The nanobody covered a mixed surface on a VOC family protein from Streptomyces: an exposed, largely hydrophobic strand ending in an acidic loop, a neighbouring loop rich in alanine and proline, and helices on either side. Every structure and binding outcome here came from prediction, and none was measured.

Target sequence: MTILKTYARLWTDSLDGALPLLRELTGAEPDLRLGFEAVELAAIGDFLVIAGPAEERATYAHASATVVVDDLDACQATLTASGATLTTPLAAGPTGRFLYARHADGAEVEYVEWVPELVQRIIRP

Starting nanobody: EVQLLESGGGEVQPGGSLRLSCAASGFTFSDNPMHWYRQAPGKQREWVSTINYVGQTRYASSVKGRFTISRDNAKNTLYLQMSSLRAEDTAVYYCAKYELDIDELKMQYYWGQGTLVTVKP

The two are predicted to dock like this:
Amino acid sequence: MTILKTYARLWTDSLDGALPLLRELTGAEPDLRLGFEAVELAAIGDFLVIAGPAEERATYAHASATVVVDDLDACQATLTASGATLTTPLAAGPTGRFLYARHADGAEVEYVEWVPELVQRIIRP
Amino acid sequence: EVQLLESGGGEVQPGGSLRLSCAASGFTFSDNPMHWYRQAPGKQREWVSTINYVGQTRYASSVKGRFTISRDNAKNTLYLQMSSLRAEDTAVYYCAKYELDIDELKMQYYWGQGTLVTVKP
């Protein structure tokens, strides 16, 4: 199991308000920009920006990172063996499979396995 | 092809109730989060509620406590139970699914035709 990419999560009112600074800091355009429920998501550099009304984006605020892995089943086994609990069990999403885990120390992280085509487009172009 | 067909809309008095249904086909319903959106005249379509593959539900603040989303995976059907309806709930309600278009790196939305809910004064 290998970590392919780690995104630090940021929460904001709007992507258009947040992206100008992040473009300047990272020197990049967003790799992905998606609507999802009442929020918008943008992956830019090593950031995942979660934008929307404060009440709507708050449901994502307890997870500090999104970590892309090449084998989510192996990742889950390692997490479980370490004493982590799944706060969202393994599921399908638009980019592939994902789960949320709270580590034994209390940190909460989203782990995601992207479909191979997305990995090729964004991580291994 | 993804197909979504909403039904159950109609006219109702304030404080009334309606139950919307959405028949889904062309994808593995049980593996997908499902969503309700609505669009009032002259306004943008807005998210109302989501139910994920494990039955966890989320609601827009404007409908929380009044609307209940549910699903029947055996019937490939999504539901929205609306109660305590208000004039501001008047809108066309849409069942939705979305997925990532890898070629465009954009979310592809699939919508039904919508079902009109009218809350009379």

Numbering runs sequentially along each chain, without an antibody scheme. At the start, the binder's W47, T50 and R58 surrounded target E37, and its Y53 lay against target A91. In CDR3, Y98 met target F36, while L100, I102, L105 and M107 spread over the target's L32, L34, P94 and the helix bearing L118 and R121. Each design was made from, and compared with, the best so far, called the incumbent.

R58W/E99I appeared detrimental to predicted binding. In CDR2, R58 had formed a salt bridge with target E37 and a hydrogen bond to target T59, whereas the uncharged tryptophan only grazed them. CDR3 position 99 made little contact either way, so the lost charge pair was the likelier cause.

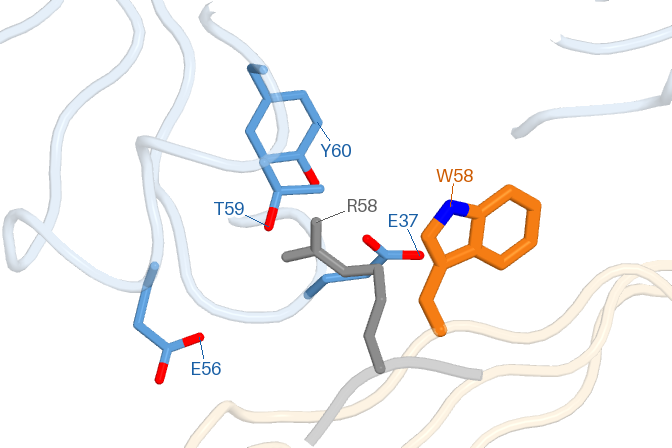
R58W beside target E37 and T59, with the old side chain gray, the new one orange and target residues blue. In every panel, a dashed line is a polar contact in that particular model; only those that persist from model to model count as bonds in the text.

For the R58Q/L105W variant, computed affinity fell sharply relative to the incumbent. No reliable binding pose emerged, so the new contacts were unknown. Glutamine could not have kept the salt bridge to target E37, and tryptophan may have fitted poorly where CDR3's L105 had rested against target L32 and R121.

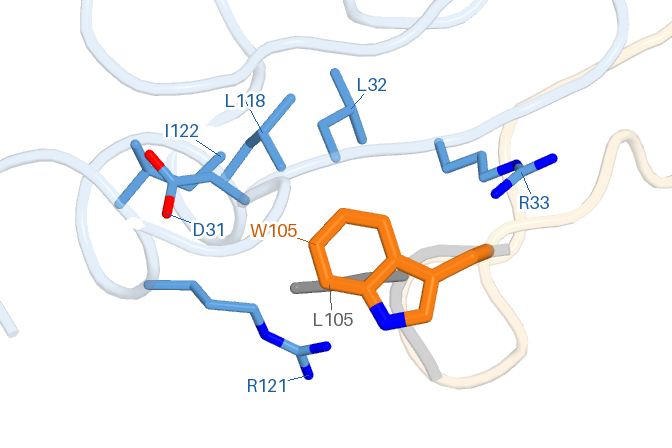
L105W with target L32, L118 and R121.

Once R58K/M107L was made, the binder was predicted to grip the target far more tightly, and this became the incumbent. Lysine kept the salt bridge to target E37 and hydrogen-bonded to target Y60 in place of T59. L107 retained methionine's contacts with target L34 and P94 and added F36. A branched side chain plausibly filled that hydrophobic patch better, though neither substitution was tested alone.

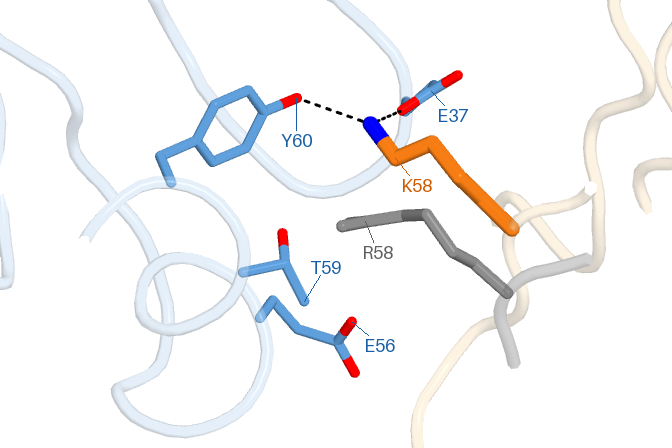
R58K with target E37, T59 and Y60.

L100V/Y109S, compared with the new incumbent, was predicted to reduce affinity greatly. Both substitutions shortened CDR3 side chains. Valine lost leucine's contact with target L118 and merely brushed P94, while serine gave up tyrosine's light touch on target G35 through E37. Contacts gained elsewhere around target F36 and E37 apparently did not compensate.

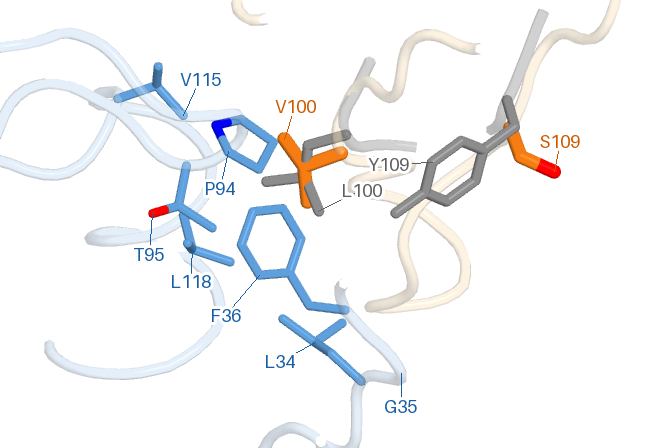
L100V and Y109S with target G35, F36, P94 and L118.

Swapping in Q56S/Y98K left a much weaker predicted binder. The Y98 ring had lain across target F36, G93 and P94, but lysine hardly reached F36 and E37. In CDR2, serine lost Q56's contacts with target T88 and P89. A flexible, charged chain was probably a poor replacement for a ring on that nonpolar surface.

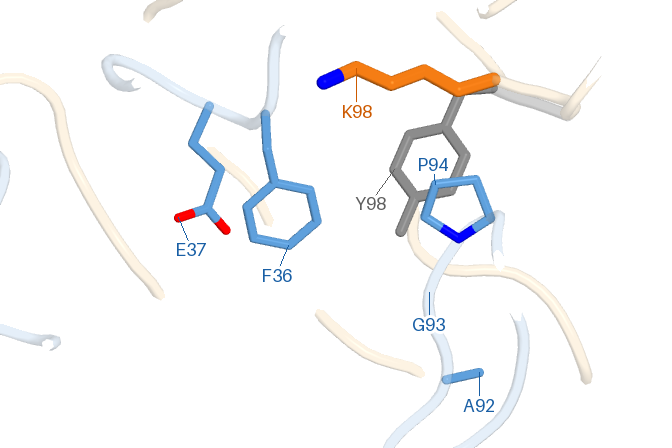
Y98K with target F36, G93 and P94.

Y98T/L105Q appeared highly detrimental to modelled binding. Threonine made no lasting target contact. Q105 kept leucine's neighbours and added hydrogen bonds to target R121 and the backbone of target D31 and R33. Those gains seemingly counted for less than losing the ring and the hydrogen bond from binder T50 to target E37.

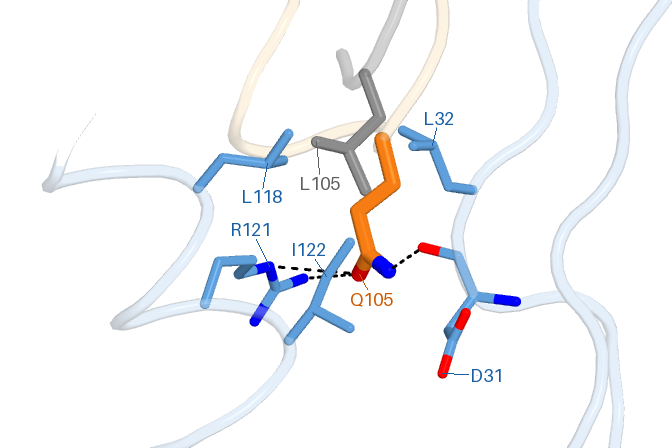
L105Q with target D31, L32 and R121.

For Y98H/I102F, predicted affinity dropped far below the incumbent's. Histidine still met target F36 and P94 but lost G93. Phenylalanine kept isoleucine's contacts on the target helix and added V115, while binder L105 slipped off target L32. These modest changes did not readily explain so large a drop.

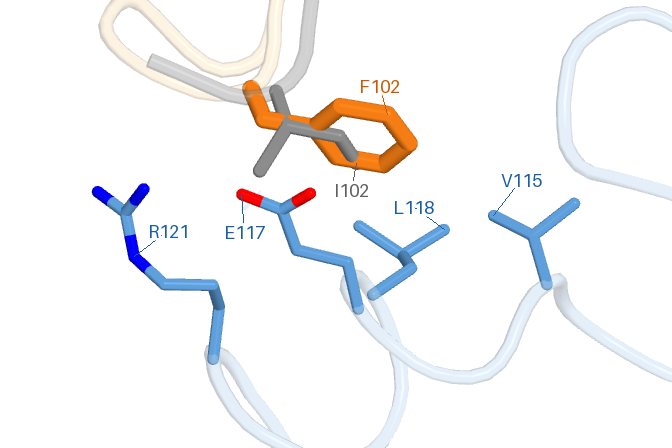
I102F with target V115, E117, L118 and R121.

With Y53I/L105Y made, the binder was expected to hold about as tightly as the incumbent, which stayed in place. Isoleucine covered target A91 and A92 just as tyrosine had. Y105 kept target L32 and R121 and also reached L118 and I122, and binder D103 gained a salt bridge to target R121. The extra contacts brought no net predicted benefit.

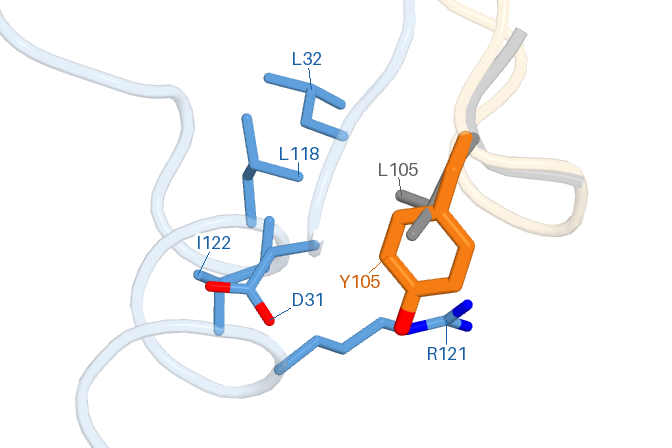
L105Y with target L32, L118, R121 and I122.

D31E/Y98K was predicted to reduce affinity severely. The binder's position 31, in CDR1, only skimmed target A92 with either acid. Lysine again gave up tyrosine's close fit against target F36, G93 and P94. Seeing the same result with a different partner substitution strengthened the case that the ring mattered.

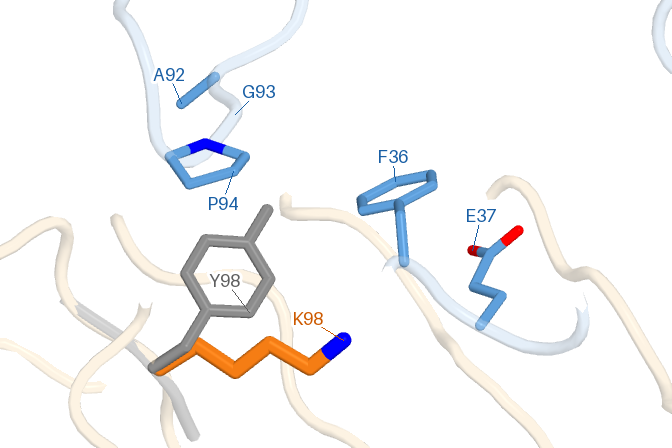
Y98K with target F36, E37 and P94.

Introducing L105W/K106Y gave a far weaker binder in the prediction. Tryptophan traded target L32 for L118 while keeping R121, and binder I102 lost its own contact with L118. Position 106 remained at the fringe of target L34. Unlike tyrosine at 105, the larger indole may have displaced a neighbour while abandoning the strand.

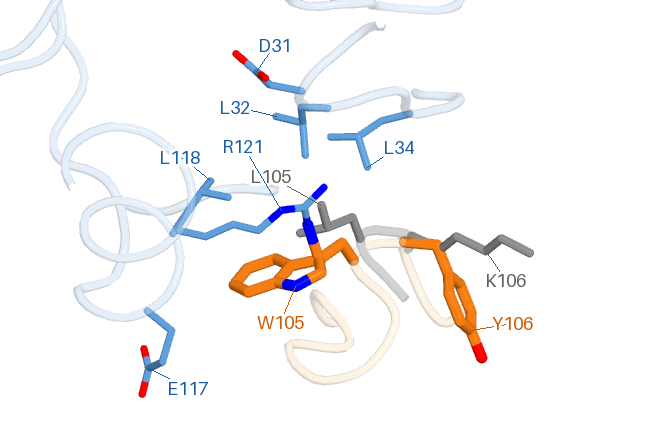
L105W and K106Y with target L32, L34, L118 and R121.

Y98R/L107Y looked very damaging to predicted binding. The complex could not be modelled with confidence, leaving no new contacts to interpret. Y98 and L107 had shared target F36 and P94, so adding charge at one position and bulk at the other may have disrupted the same hydrophobic cluster.

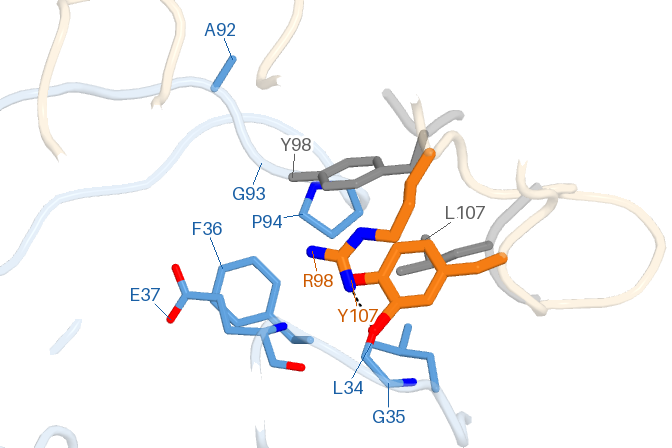
L107Y and Y98R with target L34, F36 and P94.

For the P33E/Y109V variant, computed affinity fell. In CDR1, proline had rested on target A92, whereas glutamate brought a negative charge close to target E37, where repulsion was likely. Valine also lost Y109's marginal contact with the end of the target strand, so either substitution could have contributed.

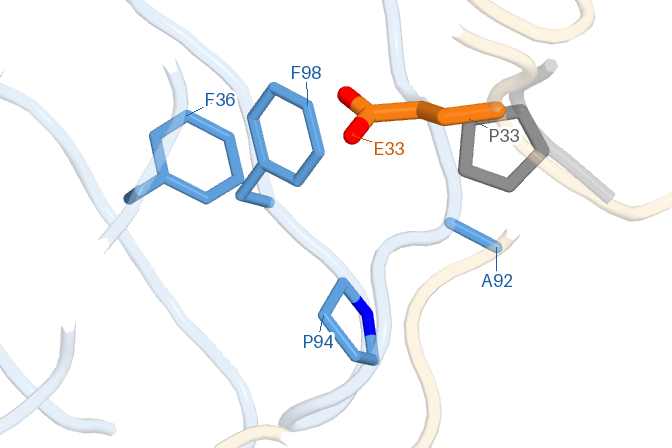
P33E with target F36, A92 and P94.

Once T50L/Y98M was made, the modelled grip was much looser than the incumbent's. Leucine lacked the hydroxyl with which T50, in CDR2, could hydrogen-bond to target E37. Methionine kept target F36 but lost G93 and P94, suggesting that hydrophobicity alone did not reproduce tyrosine's broad, flat coverage.

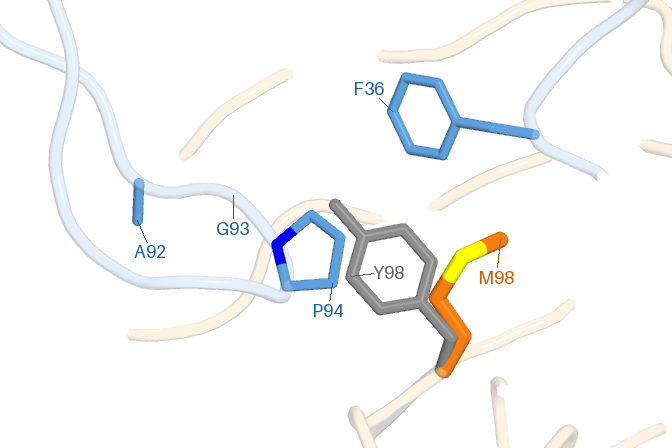
Y98M with target F36, G93 and P94.

L100N/D103A was predicted to cut affinity substantially. Asparagine left target L118 for L34 and P94 and hydrogen-bonded to the backbone of target G35. A103 made a backbone hydrogen bond to target R121, which aspartate had scarcely contacted. Meanwhile, binder Y53, Q56 and Y98 each lost a contact along the target's T88 to P94 stretch, hinting at a less favorable seating overall.

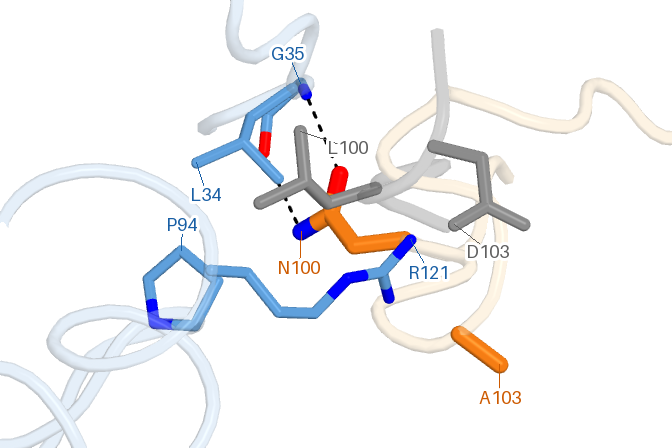
L100N and D103A with target L34, G35, P94 and R121, with the old binder laid onto the new pose.

Swapping in Q56T/Q108V produced a stronger predicted binder, which became the incumbent. Threonine drew back from target T88 and P89, and position 108 in CDR3 had no steady contact before or after. Binder N52 gained a hydrogen bond to the backbone of target A92, while binder S61 lost one to target E55. The contacts did not explain the improvement well, although the beta-branched residues may have steadied their loops.

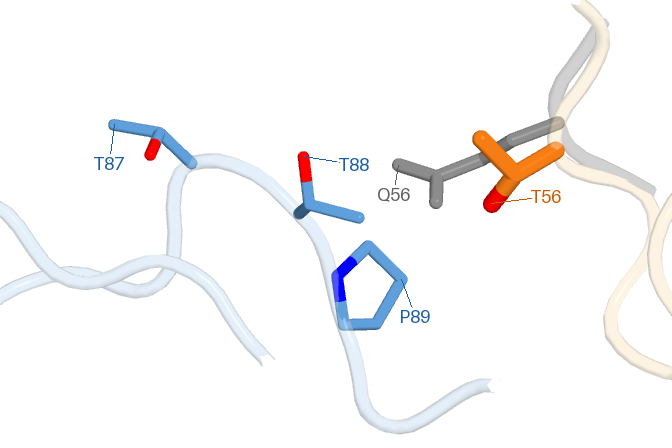
Q56T with target T87, T88 and P89.

Y53D/K58R appeared beneficial to predicted binding and was carried forward. Aspartate stayed against target A91 and A92 and added a hydrogen bond to the A92 backbone, while binder N52 lost its own. The restored arginine kept the salt bridge to target E37 and bonded to both T59 and Y60, as its several donor groups allowed. Either substitution could have supplied the gain.

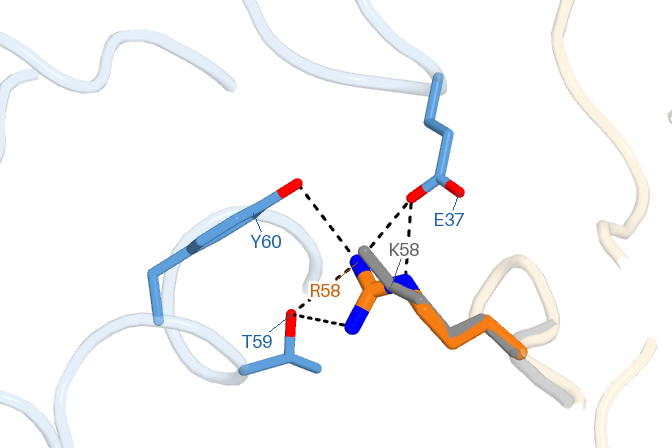
K58R with target E37, T59 and Y60.

T50N/I102L, compared with that incumbent, was predicted to preserve affinity and was not adopted. Asparagine maintained the hydrogen bond to target E37. L102 kept target E117 and the backbone bond to R121 but lost L118, and binder L105 lost target L32. Conserving polarity at one site and aliphatic character at the other seemed sufficient.

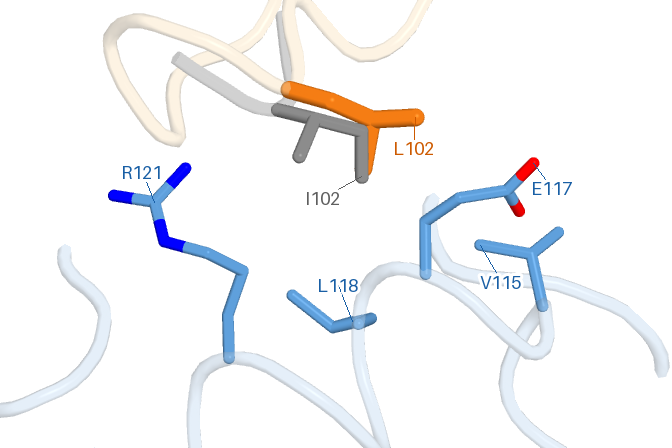
I102L with target E117, L118 and R121.

For T50Y/D53F, expected affinity fell steeply. Y50 bonded to the backbone of target A92 instead of E37, and F53 covered target A91 and A92 without aspartate's hydrogen bond. Binder R58 also lost its packing against target E37 and its bond to T59, and binder L107 left target F36. The added bulk may have unsettled the interface well beyond the substituted sites.

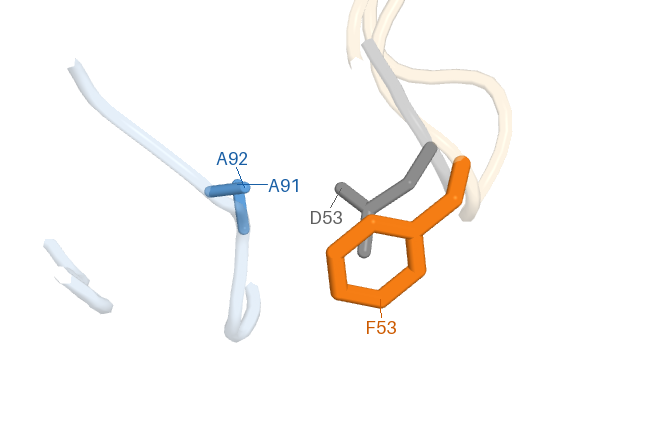
D53F with target A91 and A92.

The best design overall carried Y53D/Q56T/M107L/Q108V, with position 58 back at its original arginine. It was predicted to bind far better than the start, and its interface was modelled with confidence.

Final sequence: EVQLLESGGGEVQPGGSLRLSCAASGFTFSDNPMHWYRQAPGKQREWVSTINDVGTTRYASSVKGRFTISRDNAKNTLYLQMSSLRAEDTAVYYCAKYELDIDELKLVYYWGQGTLVTVKP

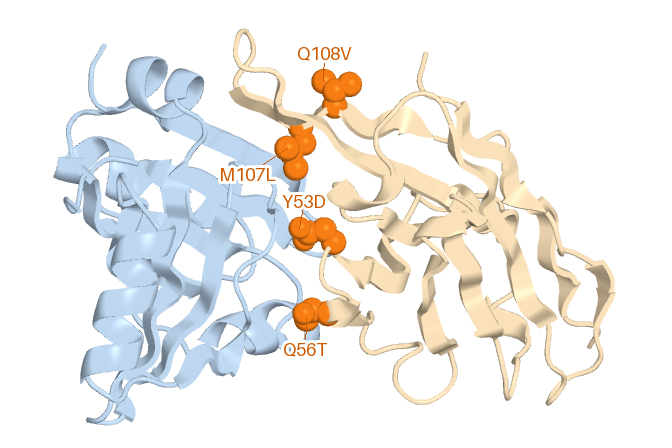
The final complex, with the target pale blue, the binder pale orange and side chains that differ from the start as orange spheres.

Taken together, the predictions favored a binder that met target E37 with complementary polar groups and covered the adjacent nonpolar surface closely. Because substitutions came in pairs, the preferences at single positions remain inferences. Around target E37, the better designs had arginine or lysine at binder position 58 and a small hydrogen-bonding residue, threonine or asparagine, at 50, with W47 alongside. Over target F36 and P94, they had tyrosine at 98 and leucine at 107, and every design that replaced Y98 fared far worse.

Toward the target helix, the predictions favored leucine at binder position 100, isoleucine or leucine at 102, and leucine or tyrosine at 105. Binder position 53 accepted varied side chains, with aspartate adding a bond to the target backbone. The things to avoid were losing the positive charge at 58, placing an acid at 33 near target E37, shortening 100, and putting large side chains at 50, tryptophan at 105 or aromatic rings at 102 and 107.